# An antibody Fv against the small subunit of molybdopterin converting factor

Our target was the small subunit of molybdopterin converting factor from Thermodesulfobacteriota, a protein of molybdenum cofactor biosynthesis. The site combined strands, loops and helical stretches, and it was rich in aromatic residues and prolines.

Target sequence: MTPPNHKTDAGTEDNEKFIKITFNAFSFLQKKLNKNGFDYYNVTQKIPRGSTINDLLARLKLQQKDVEGVFLNGLIKPFDTVIQDGDRLGLLPPGTPGPYRVMLGIVKGDKTK

Starting Fv: VH: QVQLVQSGAEVKKPGSSVKVSCKASGGTFYDSIISWVRQAPGQGLEWMGWILSTLGKINYAQKFQGRVIITADESSNTAYMELNSLKSEDTAVYYCAKAHLFPYEDDDDDHKNPFDIWGQGTMVTVSS VL: DIVLTQTPLSLPVSLGDQASISCRSSQSLVDSDGDNWLHWYLQKPGQSPKLLIYKASNRASGVPDRFSGSGSGTDFTLKISRVEAEDLGVYFCSQLVDLKSITFGAGTKLELK

The predicted pose of the binder on its target:
């Protein structure tokens, strides 16, 4: 009898330690990401399991102030939200015009300031 | 520079469906809202819905909810509007129009966010 | 839905006349940034609408300065200081403050006497 070996499970071990996500970024963020060595259109990233949106922004060399909001599967989420495998993210720049901010759900942050 | 080119005129029978295409040429629409607006002969403009495909956002006018399907294929820069259960009052020219959502750094072309680029229109005639 | 009421519906002019077109909204068109999301379009016979004025008073690129927009809140005006033949057609106001229900005025036909 030969028990399963973690060596032959290297691909499975990767899946247990990492998740795959896709992101899009818009406007000013596109140039920032390119300067940081990243693309901005339907970008697939492999990130550690348990990563938050803030952790992703840090990996992309973006500060929270660079991003007015983040779509996670079509909804704006707090930056401490834990990302799941297969998640799709949209990184939104500051300065989105008022009606579009309301449509995207960014109004809450605007109202508290 | 960016142009929206729509599919050709169609003649349809009541109860059928029509699918109009709108292709962006000389640019993309992945960071834009694509809206569909129709105009019956001698009438005003009537908004039908819009899509922002990269964020998975779609809105339909209440009047068309359940009859209209708006989709996009980003790889071909083409948006589509399908109208089902056609009636004679659906006879109209159907336009697509594009609007940018997000600010740009260009100070001379600081983007304004109304629908500033329109397709040429597609005449759809519904008659028995 | 936000109702936009244009007056007049038909405006006969002679070339060189000043023309004035009104758009009244059933609700305020001011967004959270203080911008008025009222836009003016010209549709010439057989053509698509063409943007003239955005956010109440800003001329779109290539629009002659004989076109001016004014107003705020619920009452808006488009003026043409000296009508030229190329200005003939139907003028529409439109609002985008509510992106769940975009609406247009009924139009004003600018035509020769």

Numbering runs sequentially along each chain. Binder residues carry VH or VL, and unprefixed residues belong to the target. All the structures and binding effects here were computed, and only experiments could confirm them. In each round, substitutions were made in the best design so far, the reference, and judged against it.

## CDR-H2, CDR-H1 and the VL loops

We began in CDR-H2 with VH W50L and VH K57I. VH Trp50 had rested on the target's Met103, and VH Lys57 on Phe71. Scoring the pair suggested better predicted binding, and it became the reference.

VH Leu50 only grazed Met103, but VH Ile57 reached that methionine while keeping Phe71. VH Ile33 also met Met103, and VH Leu101 met Leu104. Isoleucine plausibly suited this greasy patch better than a charged lysine, although the round could not separate the two substitutions.

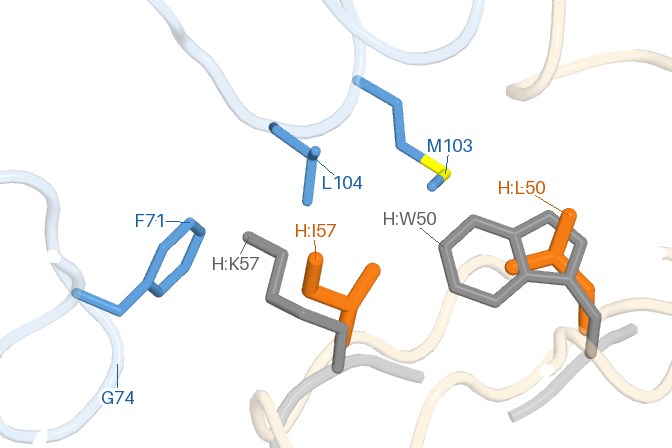
VH K57I and VH W50L are shown near Phe71, Met103 and Leu104, with old side chains gray, new ones orange and target residues blue. Each close-up shows one of several predicted models, with close polar atoms joined by dashes; some don't hold up in repeat predictions, and the text doesn't count them.

Round two combined VH Y30V with VL D31N. VH Tyr30 had lain against Asn24, Phe26 and Tyr41, hydrogen bonding to Asn24 and the backbones of Ala25 and Tyr40. VL Asp31 had touched Gly98 and Pro99. All told, the variant was predicted to bind more weakly, and it was dropped.

VH Val30 kept only Tyr41, VL Asn31 kept both of the aspartate's partners, and VH Phe102 left Ser27. The cost could have come from the lost contacts, the lost charge or both.

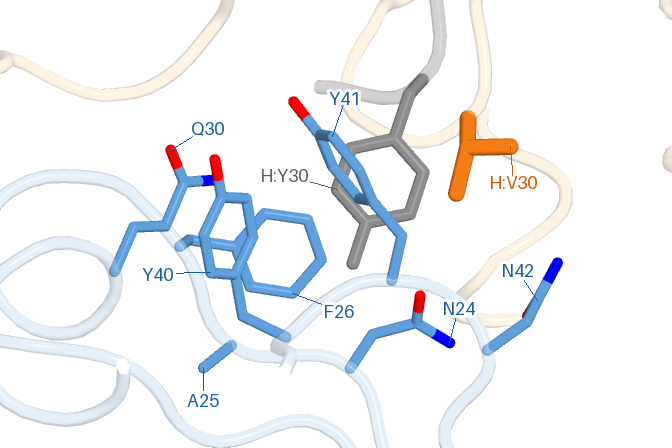
VH Y30V is shown with Asn24, Ala25, Phe26, Tyr40 and Tyr41.

Round three moved to CDR-L3 with VL V97P and VL L99F. VL Val97 had just brushed Pro99, while VL Leu99 had nestled against Pro99, Tyr100 and Met103. The computed verdict was greatly reduced binding, so the reference stood.

VL Pro97 skimmed Pro99 and Val102, and VL Phe99 held only Met103. VH Pro103 lost its contacts with Ser27, Phe28 and Gly95, while VH Leu55 and VH Glu74 found new ones. Such distant changes suggested that the larger ring or the stiffer backbone had shifted the whole Fv.

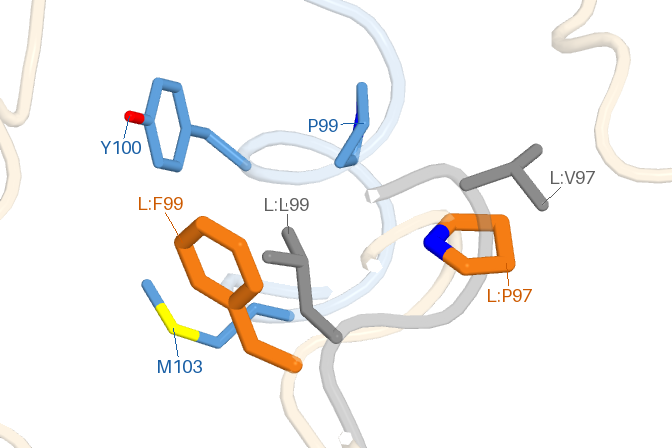
VL L99F and VL V97P are shown with Pro99, Tyr100 and Met103.

## The CDR-H3 prolines

Round four tried VH P114A alone, at a position with no stable contact with the target. Scoring it suggested better binding in the model, and the alanine was carried forward.

VH Ala114 made no stable contact either, so the contacts did not explain the gain. Removing proline's backbone constraint may have let CDR-H3 settle more comfortably.

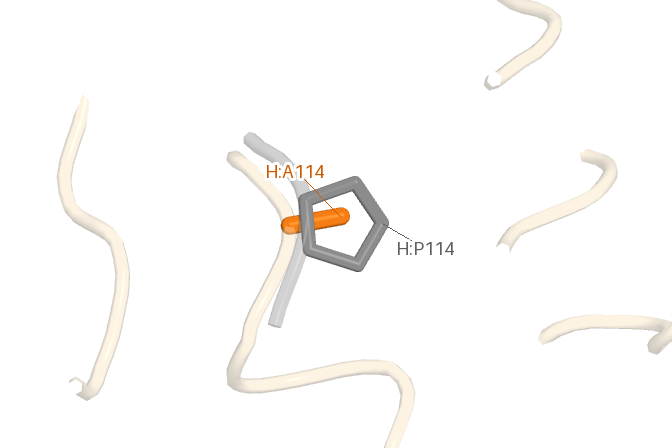
VH P114A is shown with no target residue close enough to be drawn.

Round five paired the reversion VH L50W with VH P103G. VH Leu50 had hardly reached Met103, and VH Pro103 had touched Gly95 and made a backbone hydrogen bond to Ser27. All told, the variant was expected to bind about as before, and neither substitution was kept.

VH Trp50 covered Met103 again. VH Gly103 lost Gly95 but kept the hydrogen bond, which needed no side chain. Either both changes mattered little or they cancelled.

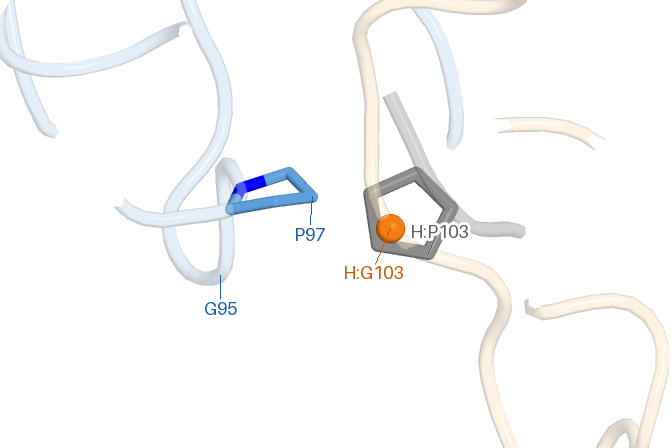
VH P103G is shown with Gly95 and Pro97.

## The surfaces around Tyr100 and Tyr41

Round six brought the reversion VH I57K together with VL W37Y. VH Ile57 had bridged Phe71 and Met103, and VL Trp37 had spanned Pro97, Pro99 and Tyr100. The verdict was reduced predicted binding, and the pair was set aside.

VH Lys57 touched Phe71 and Leu104, while VL Tyr37 kept the prolines but missed Tyr100. The smaller ring may have covered too little, or the returning charge may have been unwelcome among nonpolar neighbors, as round one had hinted.

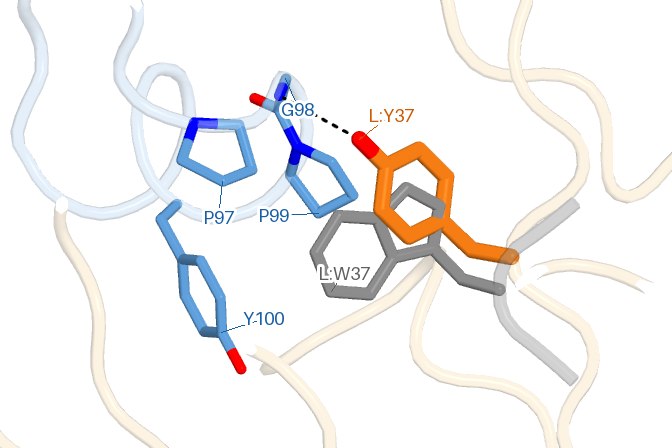
VL W37Y is shown with Pro97, Gly98, Pro99 and Tyr100.

Round seven took VH Y30V by itself. In this reference, VH Tyr30 had leaned on Asn24 and Tyr41 and hydrogen bonded to Asn24. Scoring the substitution suggested essentially unchanged predicted binding, and the tyrosine stayed.

VH Val30 retained Tyr41, and VH Asp31 gained a hydrogen bond to that same residue, perhaps compensating. This cast some suspicion on VL D31N in round two, but only some, because VH Tyr30 had been more extensively engaged in that earlier reference.

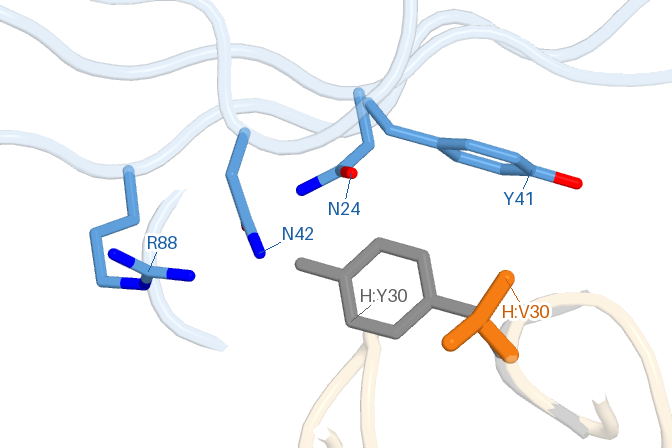
VH Y30V is shown with Asn24, Tyr41, Asn42 and Arg88.

Round eight combined VH I33W and VL W37M. Both old residues had touched Tyr100, and VL Trp37 had also covered Pro97 and Pro99. All told, the variant was predicted to bind far more weakly, and it was discarded.

VH Trp33 reached Tyr100, Met103 and Leu104, but VH Ile57 lost Met103, and VH Phe102 lost Pro93 and Leu104. VL Met37 held only Pro99. The new tryptophan may have won its contacts by crowding out its neighbors, and a flexible methionine was probably a poor replacement for a broad ring against prolines.

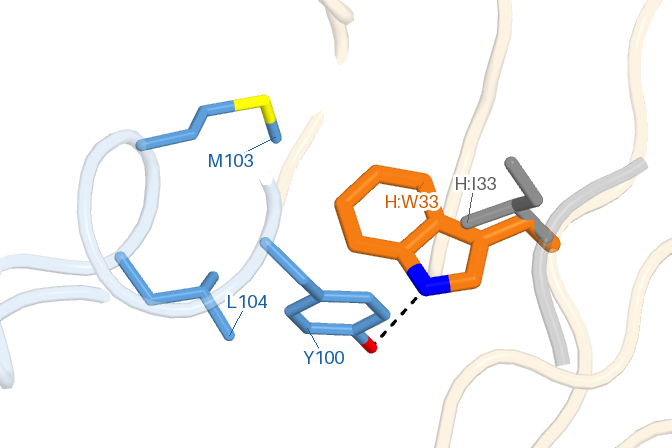
VH I33W is shown with Tyr100, Met103 and Leu104.

Round nine tested VH A99L with VL D31I. VH Ala99 had been at the very edge of Tyr100, and VL Asp31 had sat on Gly98 and Pro99. The modelled verdict was reduced binding, leaving the reference in place.

Both new side chains kept the same contacts, but the backbone hydrogen bond to Tyr100 passed from VH Asn113 to VH His100. The leucine's bulk may have nudged CDR-H3, or VL position 31 may have preferred a polar residue.

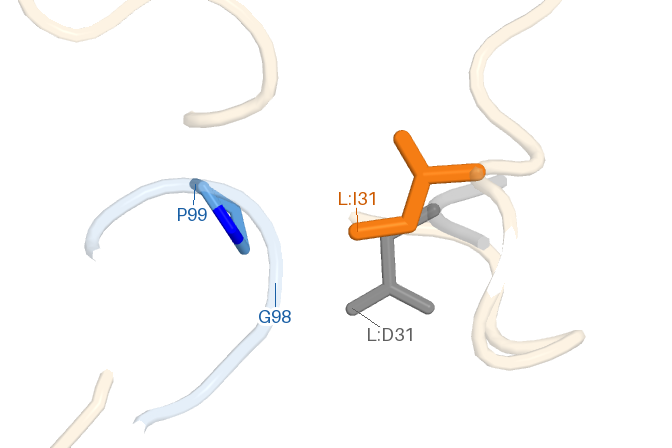
VL D31I is shown with Gly98 and Pro99.

## The Phe26 patch and its flanks

Round ten made VH I33L and VH F102R. VH Ile33 had touched Tyr100, while VH Phe102 had sat among Phe26, Ser27, Leu92, Pro93, Thr96 and Leu104. Scoring the pair suggested much poorer predicted binding, and it went no further.

VH Leu33 kept Tyr100 and added Met103. VH Arg102, however, merely brushed Gly95 and Pro97, and VH Pro103 lost its hydrogen bond to Ser27. The arginine was the likelier cause, since burying a charge in a mostly nonpolar hollow is costly.

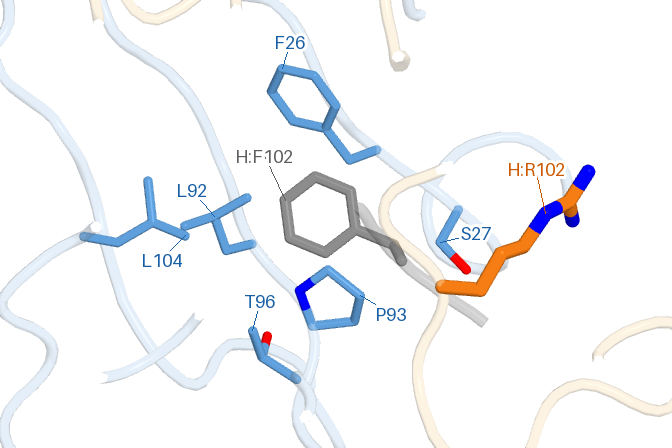
VH F102R is shown with Phe26, Ser27, Leu92, Pro93, Thr96 and Leu104.

Round eleven was VL L96V, where the leucine had made only glancing contact with Pro99 and Tyr100. All told, the variant was computed to bind much the same, and the leucine remained.

VL Val96 still grazed Pro99 but no longer Tyr100, and VL Asp31 slipped off Pro99. So marginal a side chain probably had little to lose by shrinking.

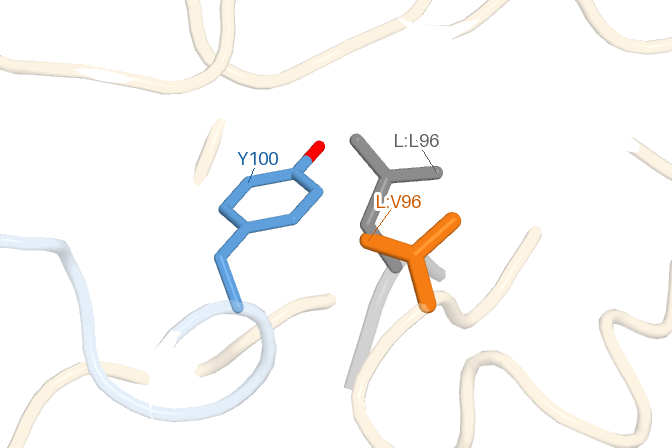
VL L96V is shown with Tyr100.

Round twelve joined VH F102I to VL L99F. VH Phe102 had filled its hollow beside Phe26, and VL Leu99 had met Pro99, Tyr100 and Met103. The verdict was sharply reduced predicted binding, and neither was adopted.

VH Ile102 kept Ser27, Leu92 and Pro93 but lost Phe26, Thr96 and Leu104. VL Phe99 retained the leucine's partners, though VL Trp37 came off Tyr100. Hydrophobicity without the ring's reach may have been insufficient at VH position 102. Yet VL L99F had also featured in round three's large loss, so either could have been responsible.

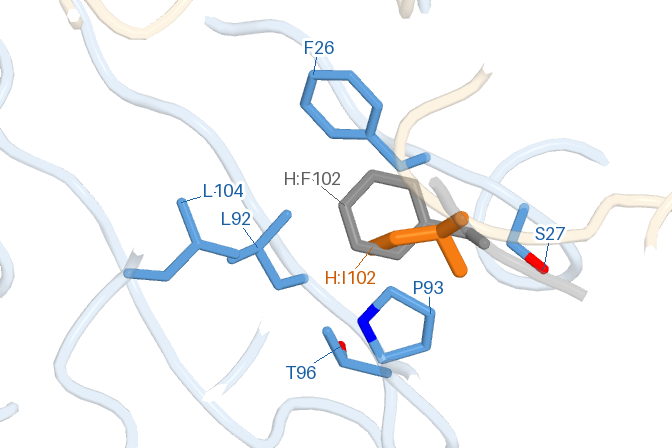
VH F102I is shown with Phe26, Ser27, Leu92, Pro93, Thr96 and Leu104.

Round thirteen tried VH Y30N and VH F102D. The tyrosine had engaged Asn24 and Tyr41, and the phenylalanine the hollow lined by Phe26, Leu92 and Leu104. Scoring these suggested far poorer binding in the model, and the reference held.

VH Asn30 preserved the Asn24 hydrogen bond and the Tyr41 contact. VH Asp102 made only a hydrogen bond to Ser27, while VH Pro103 lost its own. As with arginine, the likeliest explanation was that a charged residue had left the hollow unfilled.

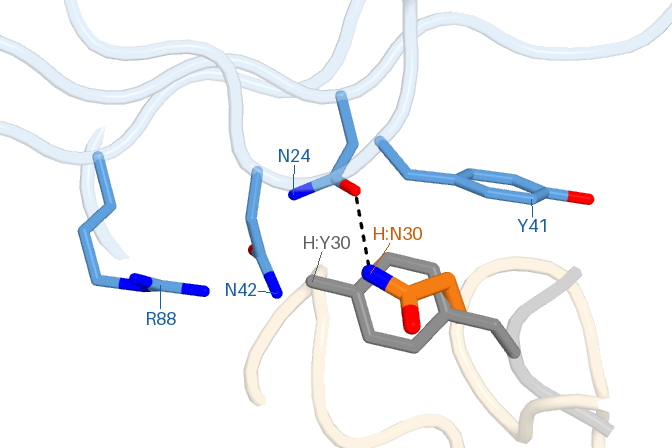
VH Y30N is shown with Asn24, Tyr41, Asn42 and Arg88.

Round fourteen tested VH Y30Q alone, again replacing the ring that had touched Asn24 and Tyr41. All told, the variant was predicted to bind about equally well, and it was not taken up.

VH Gln30 hydrogen bonded to Asn24 and the Tyr40 backbone and lay against Tyr41. Since valine had done as well without those bonds, this position appeared tolerant, perhaps because water competed for the same polar groups.

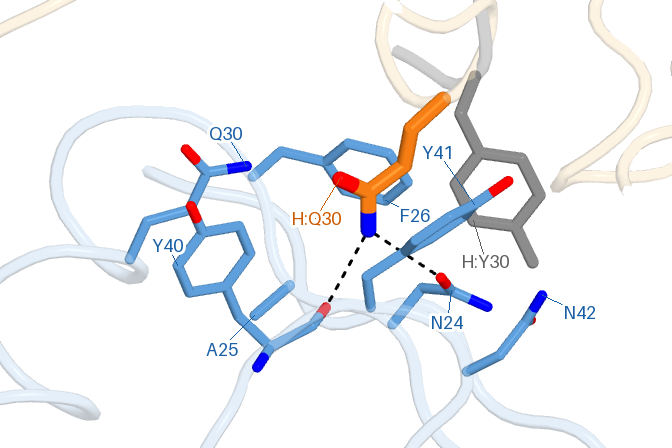
VH Y30Q is shown with Asn24, Tyr40, Tyr41 and their neighbors.

Round fifteen combined VH L101F with VL D31N. VH Leu101 had touched Tyr100 and Leu104, and VL Asp31 had touched Gly98 and Pro99. The computed verdict was improved binding, and the variant became the reference.

VH Phe101 kept the leucine's partners and added Phe26 and Leu92, while VH Phe102 gave up Leu92, Pro93 and Leu104. VL Asn31 sat where the aspartate had, and VL Asp33 gained a hydrogen bond to the Gly98 backbone. A ring linking the target's helix to its strands was the more plausible source of the gain, though it was never tested alone.

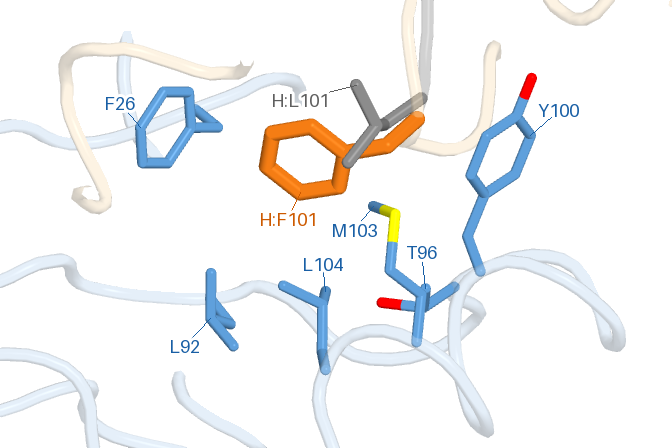
VH L101F is shown with Phe26, Leu92, Tyr100 and Leu104.

## The whole interface

That variant was the best overall, carrying VH W50L, VH K57I, VH L101F, VH P114A and VL D31N. It was predicted to bind far better than the starting Fv, and its interface was modelled with confidence.

Final Fv: VH: QVQLVQSGAEVKKPGSSVKVSCKASGGTFYDSIISWVRQAPGQGLEWMGLILSTLGIINYAQKFQGRVIITADESSNTAYMELNSLKSEDTAVYYCAKAHFFPYEDDDDDHKNAFDIWGQGTMVTVSS VL: DIVLTQTPLSLPVSLGDQASISCRSSQSLVNSDGDNWLHWYLQKPGQSPKLLIYKASNRASGVPDRFSGSGSGTDFTLKISRVEAEDLGVYFCSQLVDLKSITFGAGTKLELK

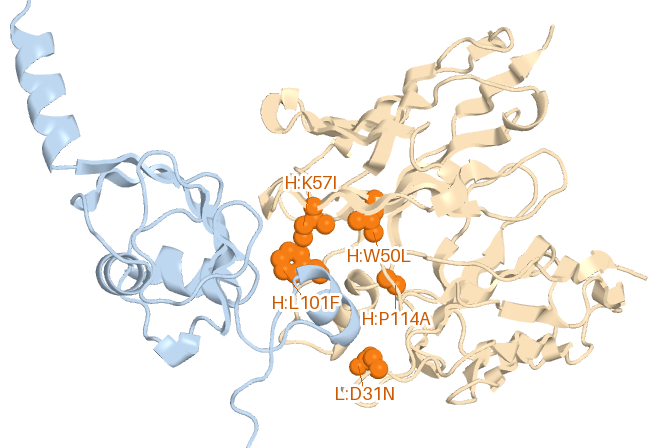
The final complex is shown with the target pale blue, the binder pale orange and the side chains that differ from the start as orange spheres.

So what did this target want? The predictions favored aromatic rings at VH positions 101 and 102, together covering Phe26, Leu92, Tyr100 and Leu104, with a backbone hydrogen bond from VH position 103 to Ser27. They also favored a nonpolar VH Ile57 against Phe71 and Met103, and a broad VL Trp37 and an aliphatic VL Leu99 around Pro99 and Tyr100. These preferences came from paired substitutions, whereas alanine outperformed proline at VH position 114 on its own. VH position 30 and VL position 96 tolerated the single substitutions tried.

The predictions argued most consistently against replacing VH Phe102 with a charged or smaller side chain. More tentatively, they argued against shrinking VL Trp37, putting proline at VL position 97, or adding bulk at VH positions 33 and 99 or VL position 99.